# Nanobody mutations against a DsrE family protein

The target is a DsrE family protein.

Target sequence: MANIFMKSSWGSDDPTRAAMVFGHGNALARAGHSIRIFLVGEAAPLAIEAVRASLFPVGWPSLAEQWRECVALGVDILVCDACRQARGVTPESIKDSGARIGTPADFVAGVEWSDKIVAE

Starting nanobody, numbered sequentially along the chain: QVQLVESGGGMVQPGGSLRLSCAASGFDFDIPYLSWVRRAPGKGPEWVSDIIPRLDLTWYADSVKGRFTISRDNAKNTLYLQMNSLKPEDTALYYCARLVREDGRIREHWGQGTQVTVSS

Predicted structure:
């Protein structure tokens, strides 16, 4: 049982890579680890339901399905505040997605909390 | 001992309504992710709706949005699915499901299902 901090910057620009952090996060959460996922850059719009519903990775379950599983497993999803503002992602969309807004202080706290770090 | 028992299925005409129930025992109803999943004849499982109590969120598949409502009654340890404006394509065996931590791992538990048939 470990605390695992994960980071991803992939979104609509690469649907398969965008989904990997959630697929790997789900597998690790099912194995009993505590997971935080920090989304930056092009990953921030994944907090929008319509974006998640439109992304189908090659050979992986849909991004929307994998996101729902992460939330169900208690994976803590944070969305970079600067990144979401720059891309018009509202606090309401983030709340409705089951994620929360993350600041640079939250990123530091996640790294310090972790036993292991996985970057996608 | 965890038990999930679905009920409330039956035959109904298109446009009709049914209310499905899932009685839960053997676990703390306030904590787990709970969902409805359906399996139509000859098809694999299809996700219908989730309730995530810790986040005060409910989610629905696009195919049922606006017609189905998931809810729960903690005093009765019961999950509900109110189904309105039923269509023939809603015909399926409906299951409730939850995630359970066993031996440091998370596993899905399912009920036996309740049949819903929508036909003239």
């Amino acid at each position: 049982m470990a605390n695992i901090f994960m980071k991803s910057s992939w979104g609509s620009d690469d649907p398969t890579r965008a989904a990997m952090v959630f697929g790997h996060g789900n597998a690790l959460a099912r194995a009993g680890h505590s997971i935080r996922i920090f989304l930056v850059g092009e990953a921030a719009p994944l907090a929008i339901e319509a974006v998640r519903a439109s992304l189908f990775p090659v050979g992986w379950p849909s991004l929307a399905e994998q996101w729902r599983e992460c939330v169900a497993l208690g994976v803590d999803i944070l969305v970079c505040d600067a990144c979401r503002q720059a891309r018009g992602v509202t606090p309401e969309s983030i709340k409705d997605s089951g994620a929360r807004i993350g600041t640079p202080a939250d990123f530091v706290a996640g790294v310090e909390w972790s036993d292991k770090i996985v970057a996608e | 001992q965890v038990q999930l028992v679905e009920s409330g299925g039956g035959m109904v005409q298109p446009g009709g309504s049914l209310r499905l129930s899932c009685a839960a025992s053997g676990f703390d109803f306030d904590i787990p992710y709970l969902s409805w999943v359906r399996r139509a004849p000859g098809k694999g499982p299809e996700w219908v709706s989730d309730i995530i109590p810790r986040l005060d969120l409910t989610w629905y598949a696009d195919s049922v949005k606006g017609r189905f409502t998931i809810s729960r009654d903690n005093a009765k340890n019961t999950l509900y699915l109110q189904m309105n404006s039923l269509k023939p394509e809603d015909t399926a065996l409906y299951y409730c499901a939850r995630l359970v931590r066993e031996d440091g791992r998370i596993r899905e538990h399912w009920g036996q299902g309740t049949q819903v048939t929508v036909s003239s």

Every structure and effect on binding described here comes from computational prediction, not from laboratory measurement.

## Step 1: I106L

Q: Relative to the starting design, our first template, is I106L expected to raise or lower binding?

A: Lower it, most likely by a lot. In the template, Ile106 of CDR3 rests against the target's Leu73, and its backbone hydrogen-bonds to that of the target's Arg30. With leucine, no reliable binding pose emerges. The two side chains are alike in size and hydrophobicity, so isoleucine's branching near the backbone may be what suits this spot. Ile106 stays.

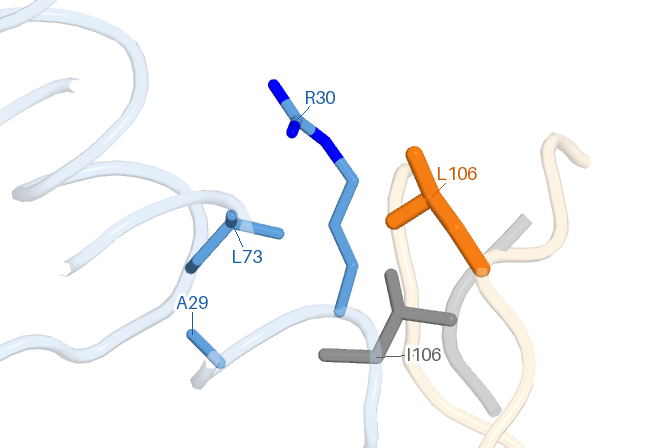
I106L near target Ala29, Arg30 and Leu73, with the old side chain in gray, the new one in orange and target residues in blue. Here and below, any dashes link polar atoms that lie close in one sampled model; a bond that most other predictions lack is treated as absent in the text.

## Step 2: W59D

Q: Should W59D go into the next template?

A: No; it is predicted to undermine binding severely. Trp59 in CDR2 lies against the target's Arg68, Val71 and Ser97 and hydrogen-bonds to the backbone of its Asp96. The aspartate variant cannot be placed with confidence. A small, charged side chain presumably cannot replace a broad ring that both covers surface and donates a hydrogen bond.

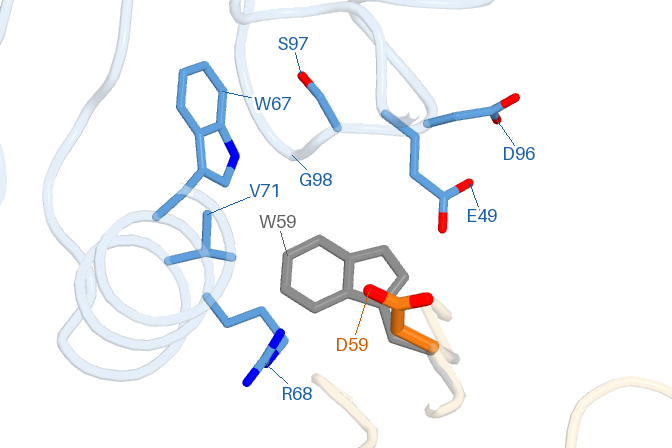
W59D laid onto the template's pose, with target residues including Arg68, Val71, Asp96 and Ser97.

## Step 3: R101H

Q: Does the R101H variant gain or lose affinity for the target?

A: It loses a great deal of predicted affinity, and Arg101 is retained. This CDR3 arginine only grazes the target's Gly32, yet histidine leaves the binding pose uncertain. So faint a contact does not explain the loss.

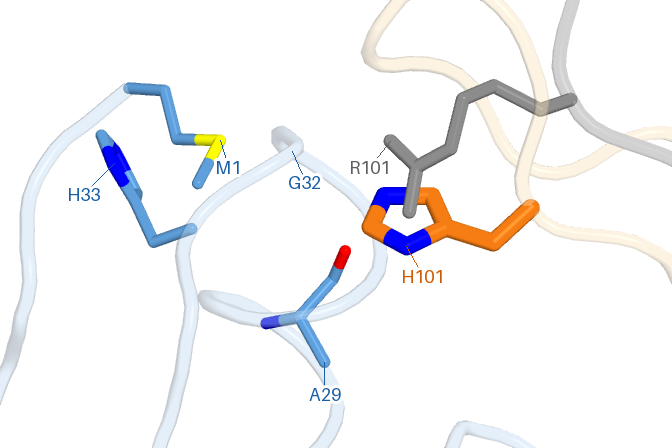
R101H with target Met1, Ala29, Gly32 and His33.

## Step 4: Y33A

Q: Could you check whether Y33A gives the target a stronger partner than the template?

A: Yes, a stronger partner is predicted, and it becomes the template. Tyr33 in CDR1 sits against Ala72 on a target helix, and alanine keeps that contact. The contacts alone do not account for the gain, though a methyl group may fit this space more comfortably than a bulky ring.

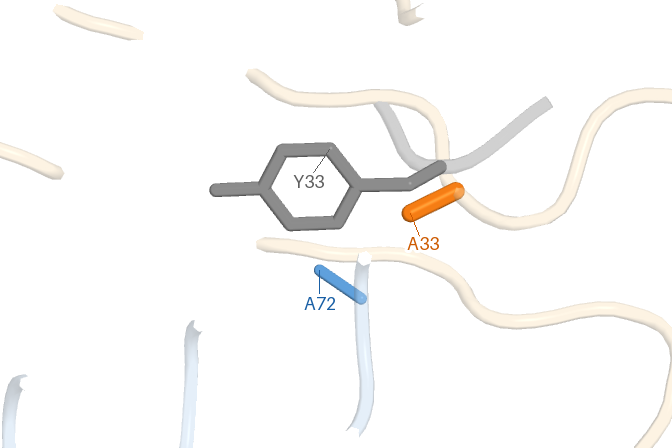
Y33A beside target Ala72.

## Step 5: G104W

Q: True or false: would G104W impair recognition of the target?

A: True; modelled recognition is impaired, so Gly104 stays. This CDR3 glycine brushes the target's Ala31 and Gly32. Tryptophan adds only a glancing contact with the target's Arg30. The large ring apparently finds little to cover, while the loop may lose backbone freedom that glycine provides.

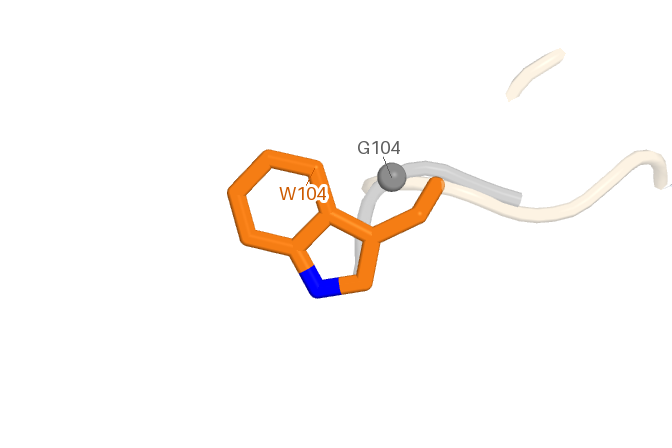
G104W, with no target residue near enough to be drawn.

## Step 6: L55P

Q: Would L55P be expected to raise or lower binding relative to the template?

A: Lower it, most likely sharply, so it is set aside. Leu55 in CDR2 leans on Gly98 in a target loop, whereas the proline variant has no convincing docked arrangement. Proline restricts the backbone and lacks an amide hydrogen, so it may distort CDR2 as well as shorten its reach.

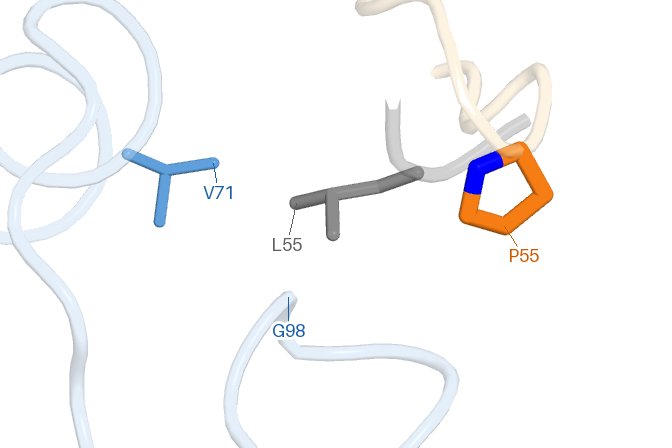
L55P with target Val71 and Gly98.

## Step 7: R105Q

Q: Is R105Q worth including when maturing this nanobody?

A: It is optional; predicted binding seems unaffected, and the template keeps Arg105. The CDR3 arginine lies against the target's Ala31, while glutamine only skims that residue and the neighbouring Arg30. Neither the positive charge nor the closer contact appears to contribute much.

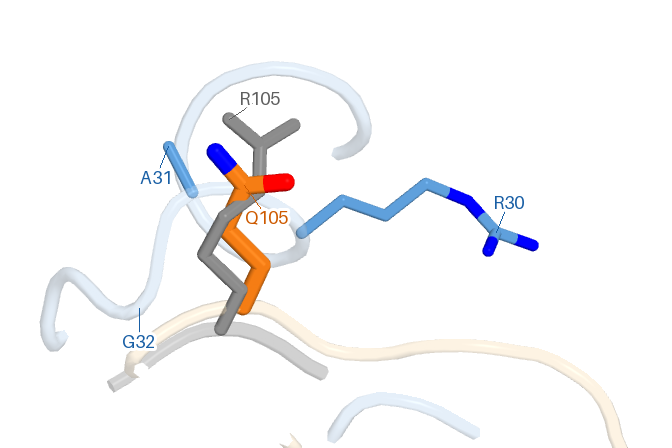
R105Q with target Arg30, Ala31 and Gly32.

## Step 8: L55V

Q: Does affinity rise or fall in the L55V variant?

A: Neither; computed affinity is about the same, and Leu55 remains. Valine meets the target's Gly98 just as leucine does. Glycine leaves its backbone exposed, and either branched hydrophobic side chain seems able to cover it.

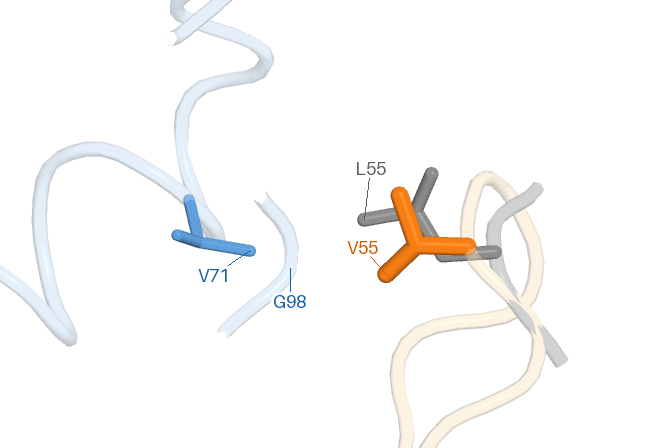
L55V beside target Val71 and Gly98.

## Step 9: G104V

Q: Does G104V offer the target a stronger partner than the template?

A: No, a weaker one is predicted, and it is dropped. Valine makes the same faint contacts as glycine with the target's Ala31 and Gly32, so these do not explain the decline. Taken with the tryptophan result, it suggests that CDR3 prefers glycine's flexibility here.

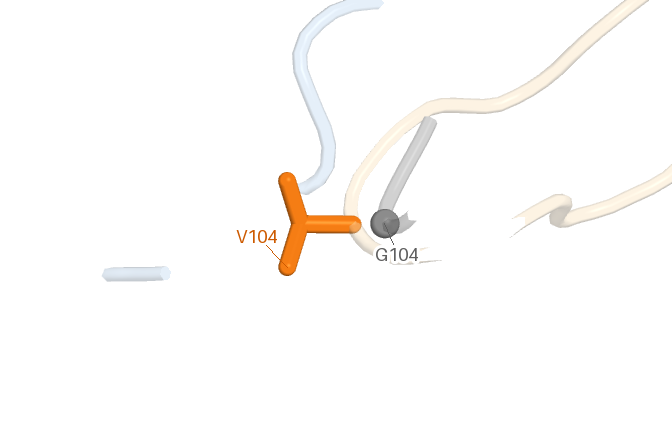
G104V, with no target residue within drawing distance.

## Step 10: L99Y

Q: True or false: would L99Y impair recognition of the target?

A: False; recognition is predicted to improve, and Tyr99 joins Ala33 in the template. Leu99 in CDR3 contacts the target's Leu73. Tyrosine keeps that contact, extends to the target's Ala72 and hydrogen-bonds to its Arg30. A ring with a polar tip plausibly suits a hydrophobic patch bordered by arginine. Elsewhere, the binder's Leu55 leaves the target's Gly98, and a potentially repulsive pairing of binder Asp62 with target Glu49 disappears.

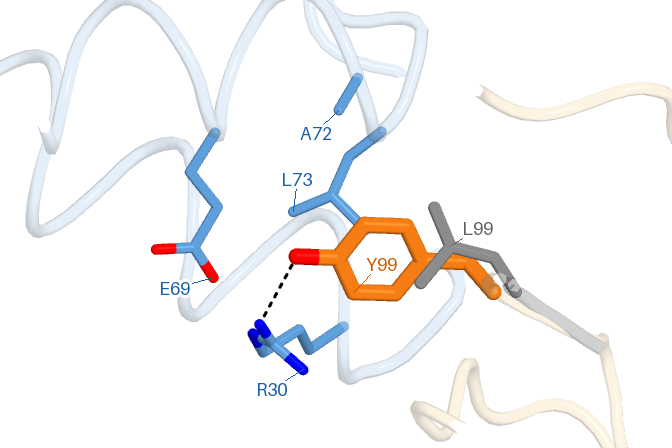
L99Y with target Arg30, Glu69, Ala72 and Leu73.

## Step 11: Y99Q

Q: Against this template, is Y99Q expected to raise or lower binding?

A: Lower it, most likely, so Tyr99 stays. Glutamine still reaches the target's Leu73 but gives up its Ala72 and the hydrogen bond to its Arg30. The binder's Leu55 returns to the target's Gly98 without making up the difference. A flexible polar chain seems a poor substitute for the ring.

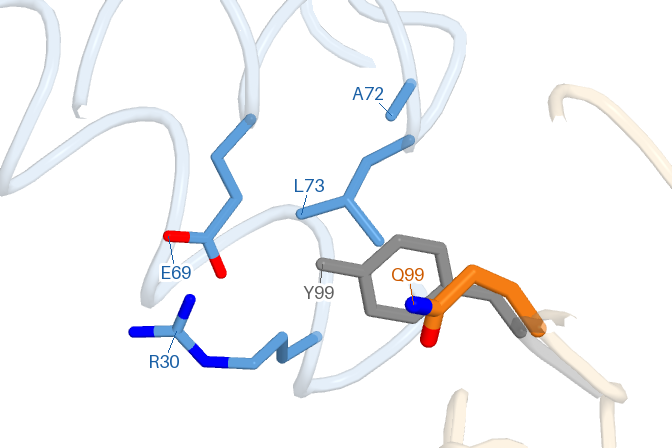
Y99Q beside target Arg30, Glu69, Ala72 and Leu73.

## Step 12: Y99G

Q: Should Y99G be carried forward?

A: No; it seems to undermine predicted binding badly. Glycine removes the side chain that spans the target's Arg30, Ala72 and Leu73, and no dependable complex is obtained. Since leucine, glutamine and tyrosine all reach the target from here, the position probably needs some bulk.

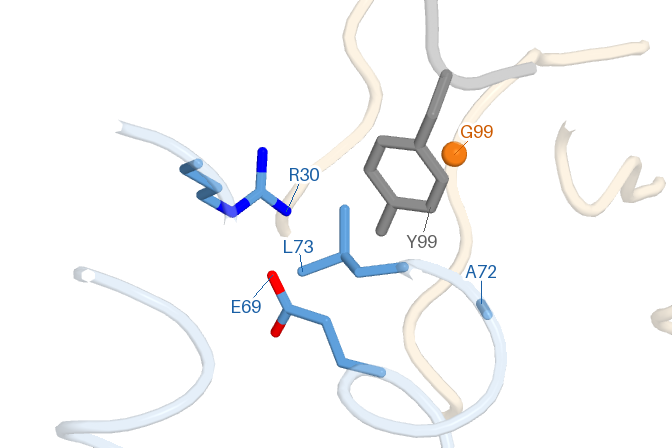
Y99G laid onto the template's pose, with target Arg30, Glu69, Ala72 and Leu73.

## Step 13: R105F

Q: Does the R105F variant gain or lose affinity?

A: Neither; modelled affinity is essentially unchanged, so the template stands. Arg105 now only brushes the target's Arg30 and Ala31, and phenylalanine settles more closely on that alanine. With charged, polar and aromatic residues faring alike, binder position 105 looks tolerant.

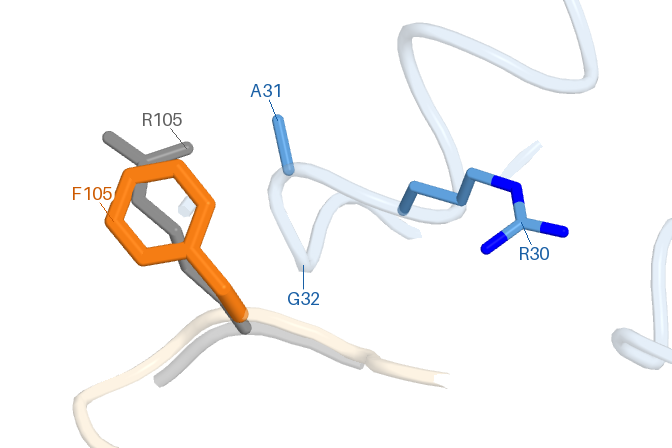
R105F with target Arg30, Ala31 and Gly32.

## Step 14: L57F

Q: Could you check whether L57F makes a stronger partner for the target?

A: No, a much weaker one is predicted, and Leu57 is kept. This CDR2 leucine rests on the target's Asp96, and phenylalanine touches its Ser97 too. However, the binder's Trp59 loses its hydrogen bond to the Asp96 backbone while picking up the target's Trp67, and binder Asp62 again approaches the like charge of target Glu49. The ring may be too bulky to fit without disturbing its neighbours.

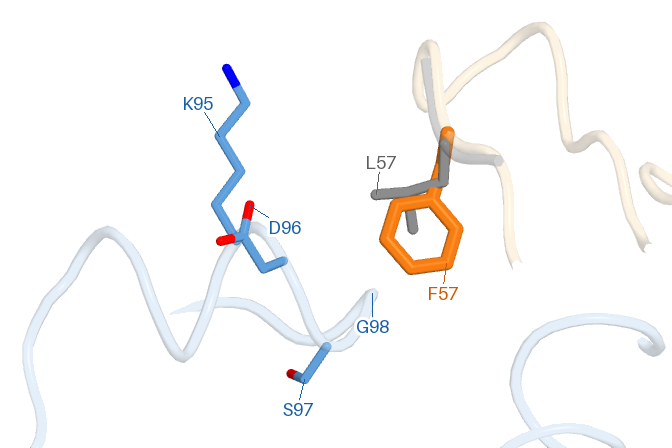
L57F with target Lys95, Asp96, Ser97 and Gly98.

## Step 15: P32L

Q: True or false: would P32L impair recognition of the target?

A: False; computed recognition improves, and Leu32 enters the template. Pro32 in CDR1 hardly reaches the target's Ala72, whereas leucine nestles against its Leu73, a hydrophobic pairing that may explain the gain.

Other contacts shift too. The binder's Arg54 gains a hydrogen bond to the target's Val71 backbone and contact with its Gly74, and binder Leu55 regains target Gly98. In exchange, the binder's Tyr99 and Ile106 lose their hydrogen bonds to target Arg30, and Tyr99 leaves target Ala72.

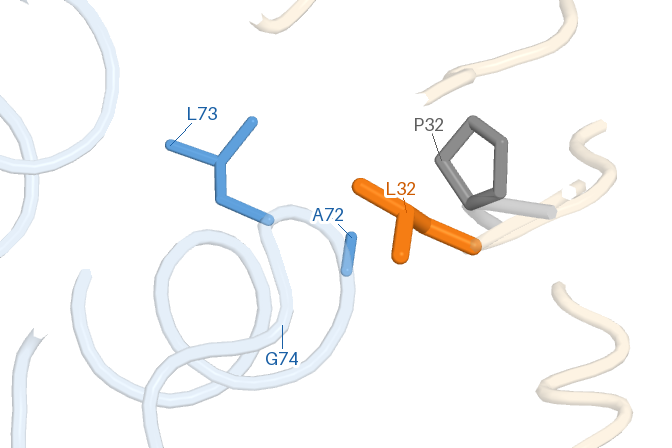
P32L with target Ala72, Leu73 and Gly74.

## Step 16: R54H

Q: Is R54H expected to raise or lower binding compared with the template?

A: Lower it, most likely, so Arg54 remains. This CDR2 arginine hydrogen-bonds to the target's Val71 backbone and lies along its Gly74, while histidine holds no consistent contact. Backbone carbonyls near a helix end are often free to accept hydrogen bonds, and histidine is probably too short to reach this one.

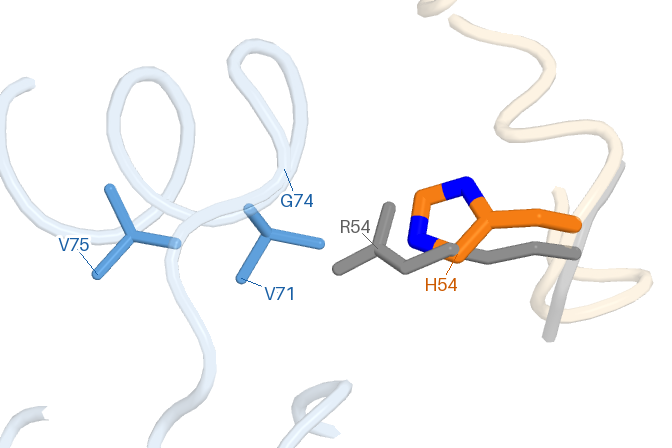
R54H with target Val71, Gly74 and Val75.

## Step 17: L55S

Q: Does L55S belong in the template?

A: No; it is expected to weaken binding greatly. Leu55 covers the target's Gly98, but serine finds no lasting partner. The binder's Arg54 also loses the target's Val71 and Gly74, and the salt bridge from binder Glu108 to target Arg30 breaks, although binder Tyr99 recovers target Arg30 and Ala72. Given that valine is tolerated, serine may be too small and polar to keep CDR2 seated.

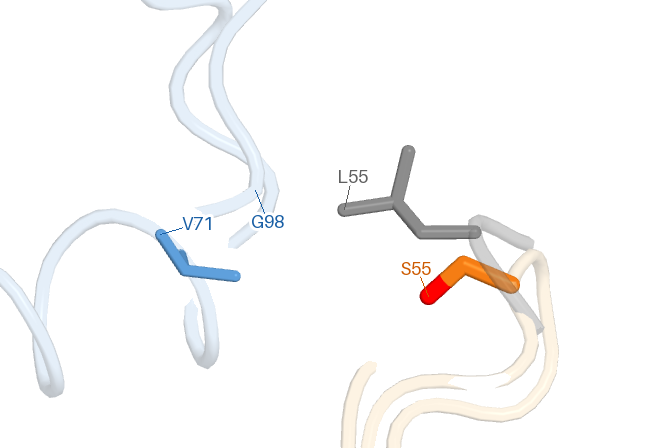
L55S with target Val71 and Gly98.

## Step 18: L32N

Q: Is affinity gained or lost with L32N?

A: It is lost, according to the prediction, and Leu32 stays. Asparagine is close to leucine in size but polar, and it lets go of the target's Leu73. The binder's Arg54 disengages too, while its Tyr99 and Ile106 regain their hydrogen bonds to target Arg30. Hydrophobic contact here, together with the Arg54 contacts, seems worth more than those bonds.

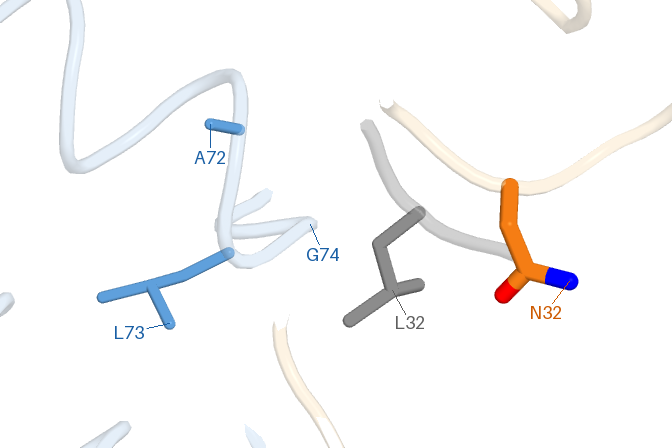
L32N beside target Ala72, Leu73 and Gly74.

## Step 19: L57Y

Q: Would L57Y give the target a stronger partner than the template?

A: No, a weaker one is predicted, and it is not adopted. Leu57 contacts only the target's Asp96; tyrosine adds its Val71, Ser97 and Gly98 and a hydrogen bond to the Asp96 backbone. Binder Asp50 also gains a salt bridge to target Arg68, and binder Ile106 meets target Arg30. Yet the binder's Leu32 comes off target Leu73, and its Arg54 off target Val71 and Gly74. As with phenylalanine, a ring seems to win local contact at the expense of more useful interactions elsewhere.

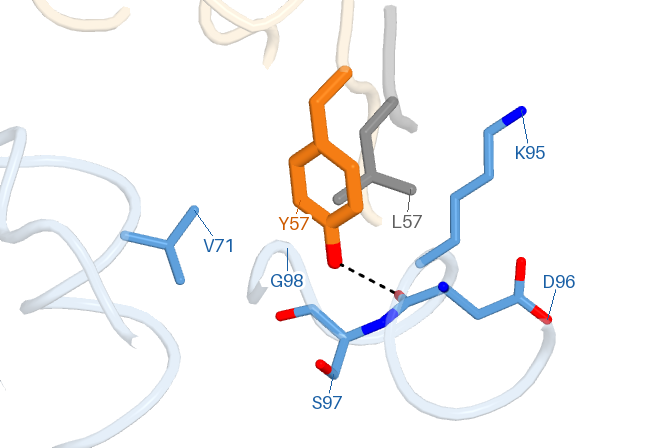
L57Y with target Val71, Lys95, Asp96, Ser97 and Gly98.

## Y33A/L99Y/P32L

The best design of the series carries Y33A/L99Y/P32L and is predicted to bind far better than the start, with a confidently modelled interface.

Final sequence: QVQLVESGGGMVQPGGSLRLSCAASGFDFDILALSWVRRAPGKGPEWVSDIIPRLDLTWYADSVKGRFTISRDNAKNTLYLQMNSLKPEDTALYYCARYVREDGRIREHWGQGTQVTVSS

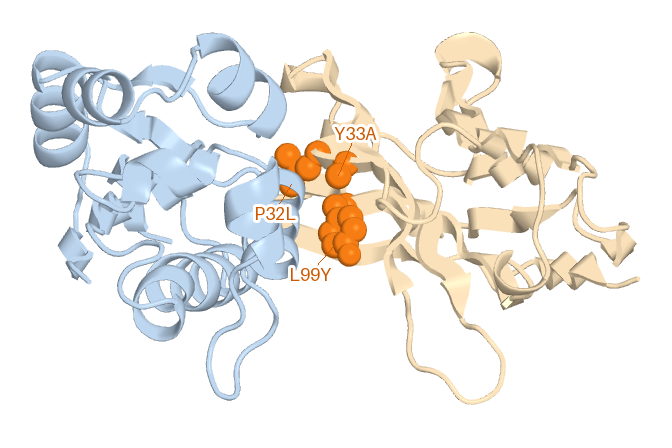
The whole final complex, with the target in pale blue, the binder in pale orange and the Y33A/L99Y/P32L side chains as orange spheres.

## What this target wants from a binder

The predictions favor hydrophobic cover for the target's helical Val71, Ala72 and Leu73. The binder's Leu32, Tyr99 and Ile106 gather around Leu73, its small Ala33 sits on Ala72, and its Ile52 spans Val71 and Ala72. Tyrosine fares best among the residues tried at 99, though its hydrogen bond is absent from the final design.

In CDR2, they favor a long hydrogen-bond donor at 54 for the target's Val71 backbone, leucine or valine at 55 over its Gly98, leucine at 57 against its Asp96, and tryptophan at 59 across its Arg68, Val71 and Ser97. Salt bridges from binder Lys65 to target Glu49 and binder Glu108 to target Arg30, and binder Trp47 against target Arg68, complete the interface, but no step tests them directly.

The predictions argue against aromatic rings at binder position 57, proline or serine at 55, the polar replacements tried at 32, 59 and 99, and glycine at 99. They also favor keeping the binder's Arg101, Gly104 and Ile106, while its position 105 accepts varied chemistry. An added contact is best judged by what the rest of the interface gives up to make room for it.